Nanobody edits at a helical site on ribosomal protein uS4

A binder to this site on small ribosomal subunit protein uS4, from the Parcubacteria group, faces a mostly helical surface where aromatic and aliphatic side chains lie among charged ones. It must cover the nonpolar groups without leaving the charges cut off from both water and a partner. All structures and effects on binding described here come from computation, not measurement.

Target sequence: MKIGPKYKIARRLKAPIFEKTQTQKYSLREERKNKKRSFNKPKTDFGTQLNEKQKARMFYCVTEKQFAKYVNQALSKKTSSPTINLLKSLEHRLDNVVWRAGILPTHLAARQAVAHGHFLVNGKKVYVPSFSVKGGDKITVRQGSQGSKMFSELENKIIETKSPDWISWDTKTKELSVKDSSFIEKSDLLFDLGQVIEYYQR

Starting nanobody sequence: QVQLQESGGGLVQAGGSLRLSCAASGSTISDNVMGWYRQAPGKEREFVAAITSVDITHYADSVKGRFTISRDNAKNTVYLQMNSLKPEDTAVYYCAVVDEDGNEWDYWGQGTQVTVSS

Modelled complex:
Amino acid sequence: MKIGPKYKIARRLKAPIFEKTQTQKYSLREERKNKKRSFNKPKTDFGTQLNEKQKARMFYCVTEKQFAKYVNQALSKKTSSPTINLLKSLEHRLDNVVWRAGILPTHLAARQAVAHGHFLVNGKKVYVPSFSVKGGDKITVRQGSQGSKMFSELENKIIETKSPDWISWDTKTKELSVKDSSFIEKSDLLFDLGQVIEYYQR
Amino acid sequence: QVQLQESGGGLVQAGGSLRLSCAASGSTISDNVMGWYRQAPGKEREFVAAITSVDITHYADSVKGRFTISRDNAKNTVYLQMNSLKPEDTAVYYCAVVDEDGNEWDYWGQGTQVTVSS
């Protein structure tokens, strides 16, 4: 997936959805620029829904076609709300899991690292960034990759990262463990998943 | 550079129909969100309809059931079929586009006048 200029996209969405947009320098720059922009803001339910969908999709670095598939799957499940189902599908992506664990500094870097075959899931190499991680899965960096600059100070990065409770590091086995993700952290999302679902239901 | 050209506007009696067309150049509409907005004199521009890259359609409440947005990817053109027109539908109608990676209406046409007489 190609992502355009990240600062321009984050500015248009008025949300710091990329890691480099979460700095004090960016925040001060955006404060000045926002005073001069704001022509043709969305004023409709559709405009709001489009913005929230773009925030979510670009946060996870997922193509529109794949994102729409996740939404359709979430709507077809009858056991939970569509917003919870969508969030689980996005959060369980292998590239997202390794990013949340602190192994890679950005979603794009995590996606590329998975695609280049740097990770094992339950001892088997996985090249697919969208691989759906399940409760009980063990994720490791391939032995041949552990000497690379990309994974320098790996354990320190993981320990310093505030990961969600369903992702944990085992210092004895050197494995990232994934638990059944039975709860959702809704209060800290940069985007409104209810608005995202409505974008696809009209 | 993306360019949008509206056509199909005109004068019509209440209860009548018009079909607006928007021909696009410089970008392929199948990858984009296409929309129609309108602006009556002295009023703010308001949303009318949109069609997404996955063919999901959206309508303002004031036009639901009367207007239909569609597209023809082979002609790189989006349409707005307007039925059961009312005097309050009188406005300049603008075609607009946001590309798949965008989040604002990046490009606008020049507009076409629709006038509905009572």

Numbering runs sequentially along each chain and follows no antibody scheme. Every edit is in the nanobody, and each mutant is built on and compared with the reference, the best design up to that point.

Mutant 1 is p.Val54Leu/p.Asn103Val. In CDR2, Val54 rests on the target's Ala68; in CDR3, Asn103 lies against the target's Arg12, Leu13 and Gln54 and hydrogen-bonds to the Arg12 backbone. With these edits, predicted affinity increases, and both are carried forward. Leu54 reaches the target's Tyr200, Val103 meets Arg12, Leu13 and Met58, and the binder's Glu104 gains a salt bridge to Arg12. Added nonpolar contact may outweigh the lost hydrogen bond, though neither edit is isolated.

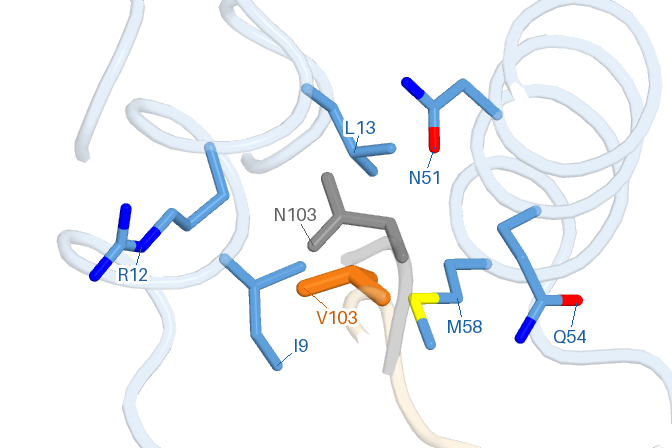
Edit p.Asn103Val near the target's Arg12, Leu13, Gln54 and Met58, with the old side chain gray, the new one orange and target residues blue. In every panel, a dashed line is a polar contact in that particular model; the text counts only contacts that most of the models share.

Mutant 2, p.Thr52Pro/p.Thr57Tyr, alters CDR2, where Thr52 sits against the target's Tyr199 and Thr57 grazes Arg202. What the pair produces is much weaker predicted binding. The new residues keep those contacts, but the binder's Leu54 leaves the target's Tyr200. Proline restricts the backbone and may distort the loop.

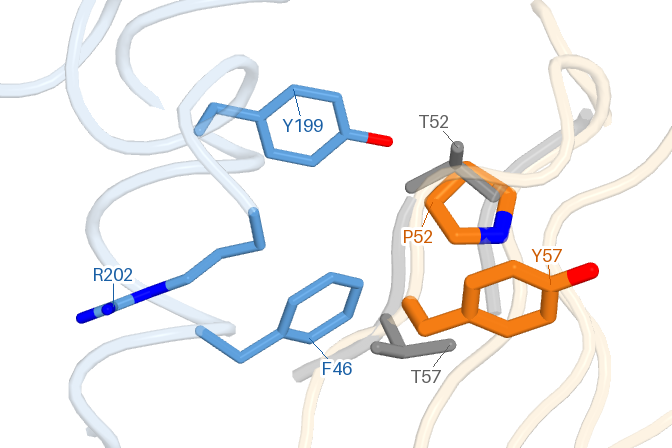
Edits p.Thr52Pro/p.Thr57Tyr with the target's Phe46, Tyr199 and Arg202.

Mutant 3 is p.Tyr59Leu/p.Val103Gly. Tyr59 in CDR2 brushes the target's Arg202, and Val103 covers Arg12, Leu13 and Met58. Here the edits keep modelled binding about steady, so the reference stands. Leu59 makes no lasting contact, Gly103 only skims the target, and the binder's Asp106 replaces Glu104 in pairing with Arg12. Neither original side chain seems essential.

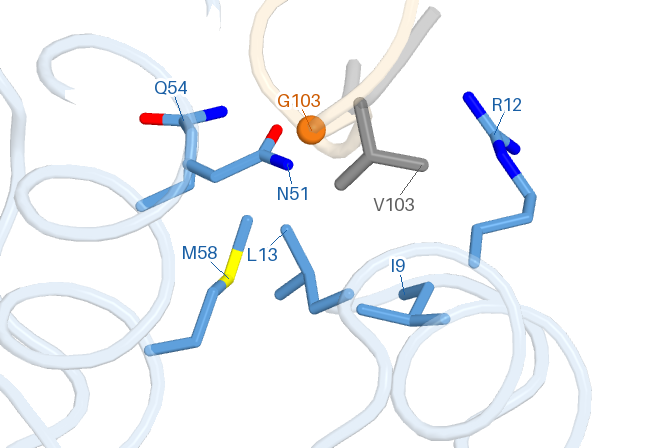
Edit p.Val103Gly with the target's Arg12, Leu13, Asn51 and Gln54.

Mutant 4, p.Val98Ile/p.Val103Thr, changes two CDR3 valines, the first just reaching the target's Leu50 and the second lying on Arg12, Leu13 and Met58. The pair appears to have little effect on predicted binding and is not retained. Ile98 settles against Leu50, and Thr103 meets Leu13, Asn51 and Gln54. The binder's Asp106 pairs with Arg12, while its Ile56 loses Arg202, so small gains and losses may cancel.

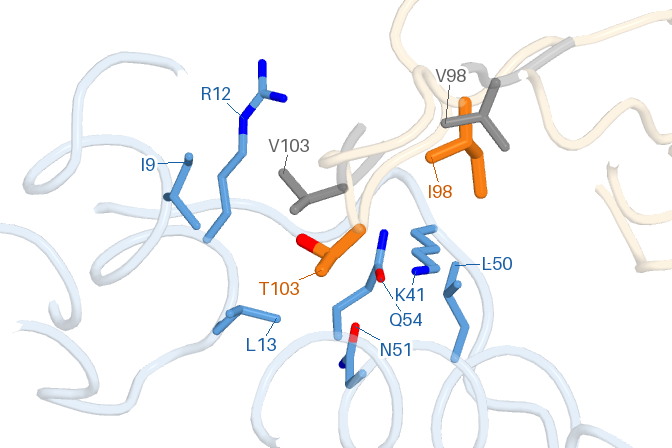
Edits p.Val98Ile/p.Val103Thr with the target's Leu13, Leu50, Asn51 and Gln54.

Mutant 5 is p.Val33Asp/p.His58Lys. Val33 in CDR1 and His58 in CDR2 both contact the target's Phe46; His58 also lies against Tyr199 and hydrogen-bonds to its backbone. This variant is expected to lose affinity. Asp33 leaves Phe46 and hydrogen-bonds to Tyr199, while Lys58 keeps both aromatic contacts and bonds to Gln49 and the backbones of Glu198 and Gln201. The new bonds may not repay the cost of stripping water from charges beside aromatic rings.

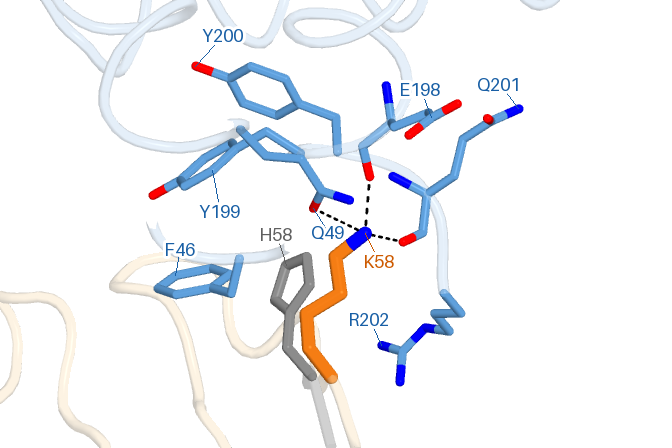
Edit p.His58Lys with the target's Phe46, Gln49, Glu198, Tyr199 and Gln201.

Mutant 6, p.His58Glu/p.Val103Glu, replaces the histidine on the target's Phe46 and Tyr199 and the valine on Arg12, Leu13 and Met58. With these edits, predicted affinity falls sharply. The binder cannot be placed reliably, so its new contacts are unknown. Either carboxylate could be costly near nonpolar side chains, even with target arginines close by.

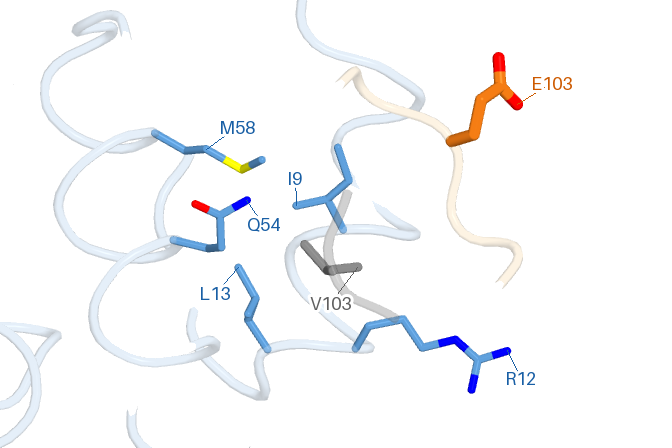
Edit p.Val103Glu, laid onto the earlier design's pose, with the target's Arg12, Leu13 and Met58.

Mutant 7, p.His58Tyr/p.Val103Met, puts larger neutral residues at the same positions, which face the target's Phe46 and Tyr199 and its Leu13 patch, respectively. The result is far weaker computed binding, with no dependable arrangement of the complex. The tyrosine hydroxyl or the long methionine may lack room.

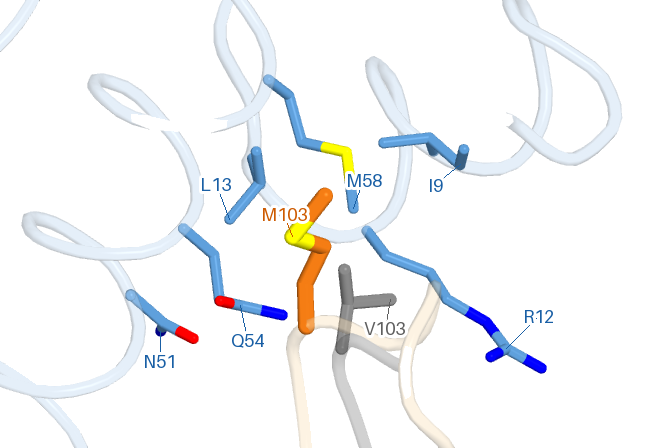
Edit p.Val103Met with the target's Arg12, Leu13, Gln54 and Met58.

Mutant 8 is p.Ser53Gly/p.His58Asn. Ser53 in CDR2 lightly touches the target's Glu64, and His58 lies against Phe46 and Tyr199. Here the edits greatly lower predicted binding, and the binder's position becomes uncertain. Asparagine offers the aromatic pair less surface, and glycine may loosen the loop.

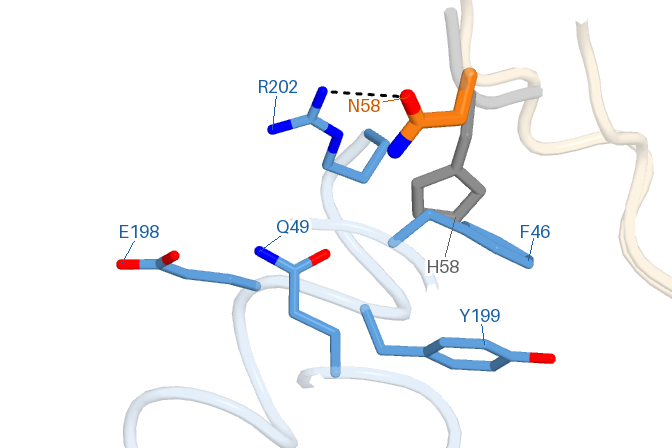
Edit p.His58Asn with the target's Phe46, Tyr199 and Arg202.

Mutant 9, p.Ala50Tyr/p.Val98Trp, enlarges Ala50 in CDR2, which abuts the target's Phe46, and Val98, at the edge of Leu50. The pair appears to impair modelled binding severely. No trustworthy pose emerges, but large rings could plausibly crowd the space that receives Phe46.

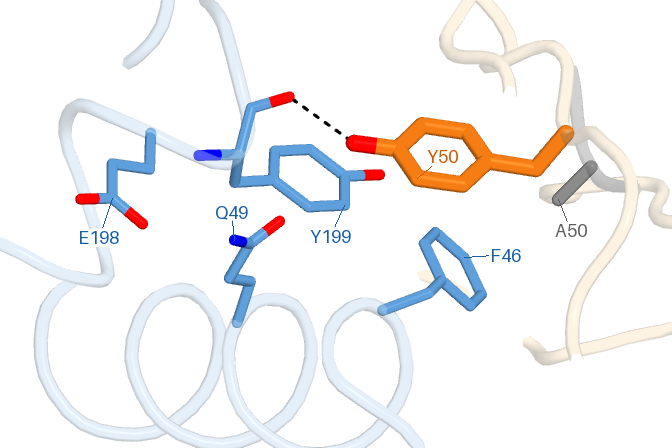
Edit p.Ala50Tyr with the target's Phe46, Gln49 and Tyr199.

Mutant 10 is p.Thr52Glu/p.Tyr59Arg. Thr52 contacts the target's Tyr199, and Tyr59 is at the fringe of Arg202. The variant is predicted to lose much of its affinity, and its placement is unresolved. Glu52 may fit poorly against the ring, and Arg59 could repel the target's arginine.

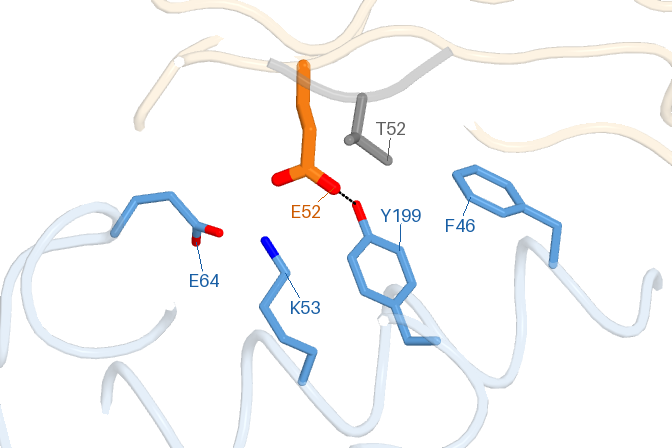
Edit p.Thr52Glu with the target's Phe46, Lys53, Glu64 and Tyr199.

Mutant 11, p.Thr52Arg/p.Val103Leu, lengthens the side chains facing the target's Tyr199 and its Arg12, Leu13 and Met58. With these edits, affinity will probably drop steeply. No reliable contacts can be read. Charges of either sign at 52 now accompany large losses, suggesting a need for threonine's compact, neutral shape, although Leu103 may also be too bulky.

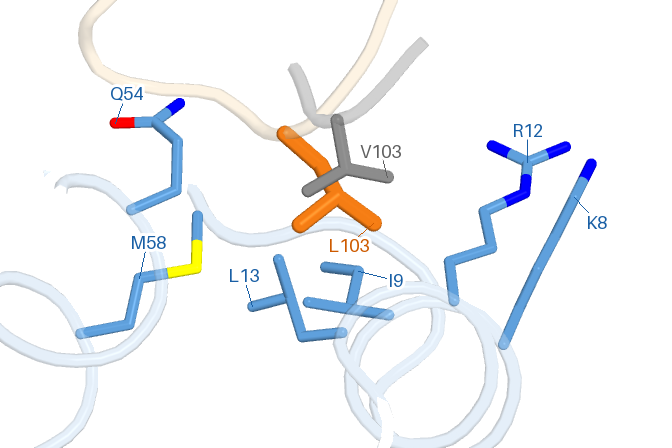
Edit p.Val103Leu with the target's Arg12, Leu13, Gln54 and Met58.

Mutant 12 is p.Thr52Asp/p.Leu54Trp, at neighboring CDR2 residues that lie on the target's Tyr199 and Tyr200, respectively. What the pair produces is much weaker predicted binding, without a well-defined complex. This fits a preference for threonine at 52, but tryptophan's bulk is a competing explanation.

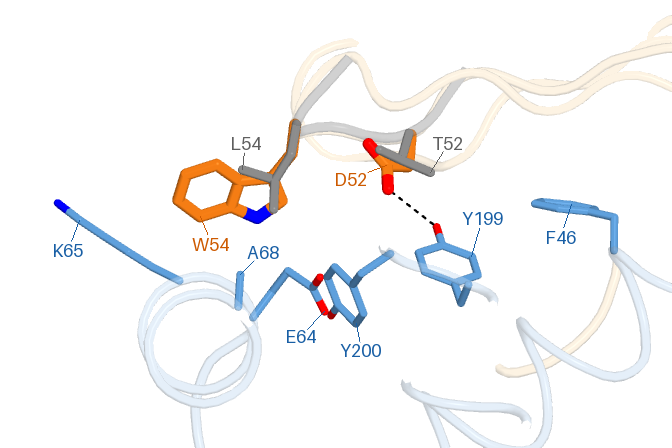
Edits p.Thr52Asp/p.Leu54Trp with the target's Glu64, Ala68, Tyr199 and Tyr200.

Mutant 13 is p.Ala50Val/p.Asp101Lys. Ala50 meets the target's Phe46, and Asp101 in CDR3 forms a salt bridge with Arg57. Here the edits lower computed binding drastically, leaving the pose in doubt. Lysine would turn attraction to Arg57 into repulsion, and valine may crowd Phe46.

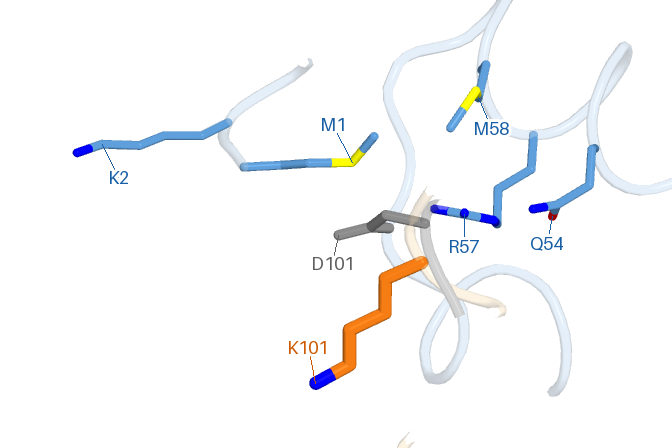
Edit p.Asp101Lys with the target's Gln54, Arg57 and Met58.

Mutant 14 is p.Gly102Gln/p.Val103Ala. The backbone of Gly102 in CDR3 hydrogen-bonds to the target's Gln54, while Val103 covers Arg12, Leu13 and Met58. The pair appears to leave predicted binding about the same and is set aside. Gln102 only grazes Met58, and Ala103 brushes Ile9. The binder's Val98 closes on Leu50, and its Glu100 pairs with the target's Lys53 while nearing the like-charged Glu64. CDR3 may compensate by shifting.

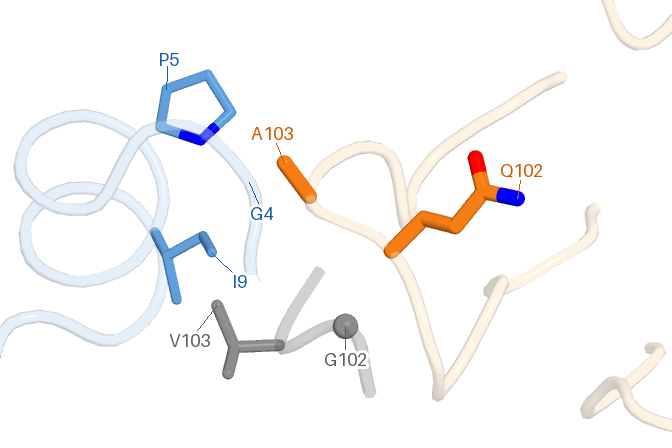
Edits p.Gly102Gln/p.Val103Ala, with the old binder laid onto the new pose, near the target's Gly4, Pro5 and Ile9.

Mutant 15, p.Thr57Asn/p.Val103Ala, replaces the threonine skirting the target's Arg202 and the valine on the Leu13 patch. The variant is expected to keep roughly the affinity of the reference, which stays in place. Asn57 has no consistent contact, Ala103 just reaches the target's Asn51, and the binder's Glu104 loses Arg12. These contacts therefore seem dispensable.

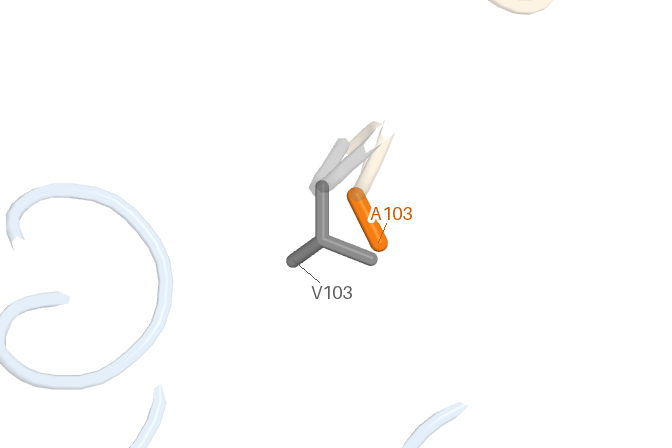
Edit p.Val103Ala, with the old binder laid onto the new pose and no target residue close enough to draw.

Mutant 16 is p.His58Phe/p.Val98Ile. His58 contacts the target's Phe46 and Tyr199, with a hydrogen bond to the latter's backbone, and Val98 grazes Leu50. With these edits, predicted affinity rises, and both enter the reference. Phe58 gives up the hydrogen bond but spans Phe46, Tyr199 and Arg202. Ile98 meets Phe46, and the binder's Val103 trades Met58 for Gln54. Since Ile98 brings no clear gain in mutant 4, the nonpolar ring at 58 is the likelier contributor, though the two may cooperate.

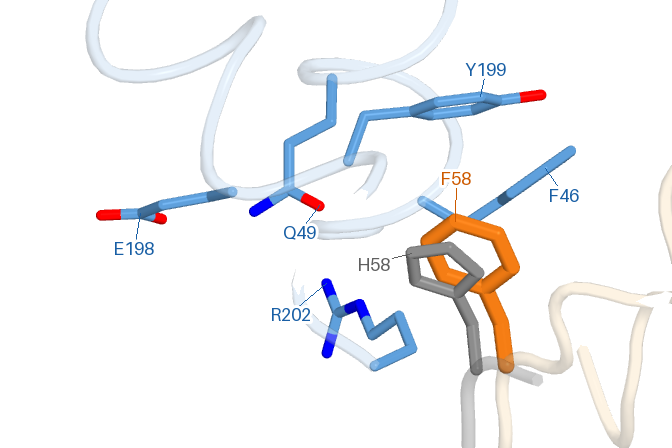
Edit p.His58Phe with the target's Phe46, Tyr199 and Arg202.

Mutant 17 is p.Phe58Trp/p.Asp106Thr. Phe58 lies against the target's Phe46, Tyr199 and Arg202, and Asp106 in CDR3 forms a salt bridge with Arg12. The outcome is weaker modelled binding. Trp58 keeps the aromatic contacts but loses Arg202, and Thr106 makes no stable contact. Either a poorer ring fit or the missing salt bridge could be responsible.

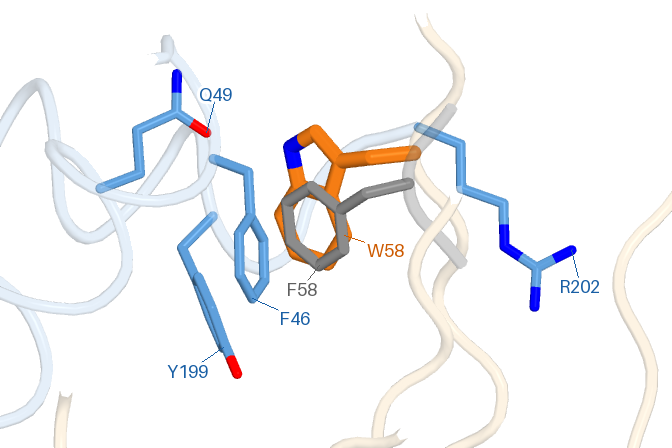
Edit p.Phe58Trp with the target's Phe46, Tyr199 and Arg202.

Mutant 18 is p.Ile56Leu/p.Asp106Thr. Ile56 in CDR2 rests on the target's Tyr200 and Arg202, and Asp106 pairs with Arg12. Here the edits raise predicted binding, and both are kept. Leu56 adds Tyr199 to those contacts, probably because its branching better suits the surface, while Thr106 again stays clear of the target. The Asp106 salt bridge thus seems expendable, which points to tryptophan as the problem in mutant 17.

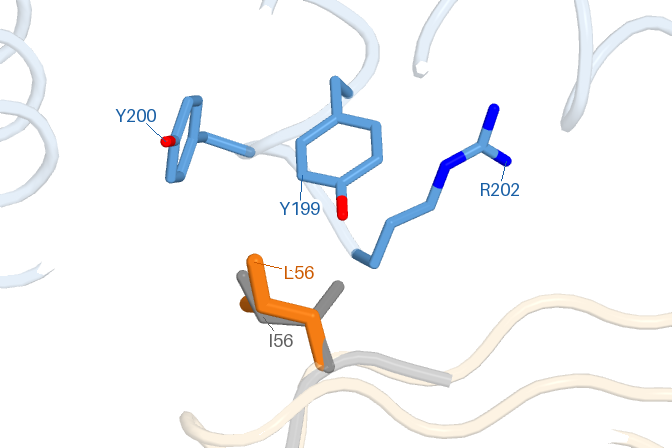
Edit p.Ile56Leu with the target's Tyr199, Tyr200 and Arg202.

The best design overall is mutant 18, which carries p.Val54Leu/p.Ile56Leu/p.His58Phe/p.Val98Ile/p.Asn103Val/p.Asp106Thr. It is predicted to bind far better than the starting nanobody, with a confidently modelled interface in which Leu54 now lies against the target's Glu64.

Final sequence: QVQLQESGGGLVQAGGSLRLSCAASGSTISDNVMGWYRQAPGKEREFVAAITSLDLTFYADSVKGRFTISRDNAKNTVYLQMNSLKPEDTAVYYCAVIDEDGVEWTYWGQGTQVTVSS

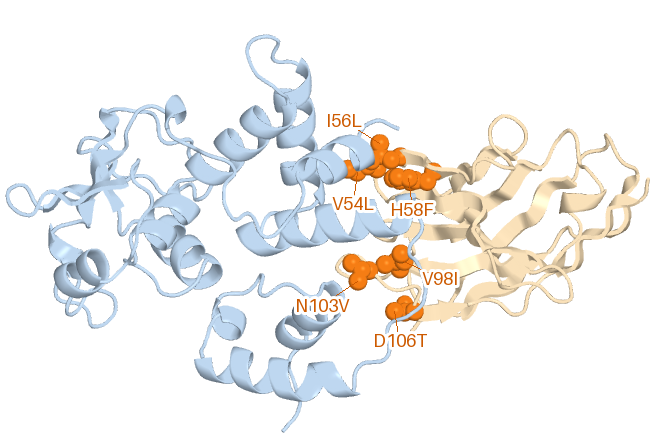
The whole final complex, with the target pale blue, the binder pale orange and side chains that differ from the start as orange spheres.

For this target, the predictions favor close, mainly nonpolar cover of its aromatic residues. The binder's Val33, Phe47, Ala50, Phe58, Ile98 and Trp105 surround the target's Phe46, while Thr52, Leu56 and Phe58 cover Tyr199, with Leu56 extending to Tyr200 and Arg202. Position 58 does best with phenylalanine, and medium aliphatic side chains suit 54, 56 and 98. In CDR3, the favored design pairs Asp101 with the target's Arg57 and Glu104 with Arg12, and offers backbone hydrogen bonds to Gln54. Position 103 accepts valine, threonine, alanine or glycine, and 106 needs no charge.

The predictions argue against enlarging Ala50, replacing Thr52 with proline or a charged residue, placing charges at 33 or 58, putting tryptophan at 54, 58 or 98, and reversing the charge at 101. Tyrosine or asparagine at 58 and longer side chains at 103 are also suspect. Each caution rests on paired edits, so the share due to any one residue remains uncertain.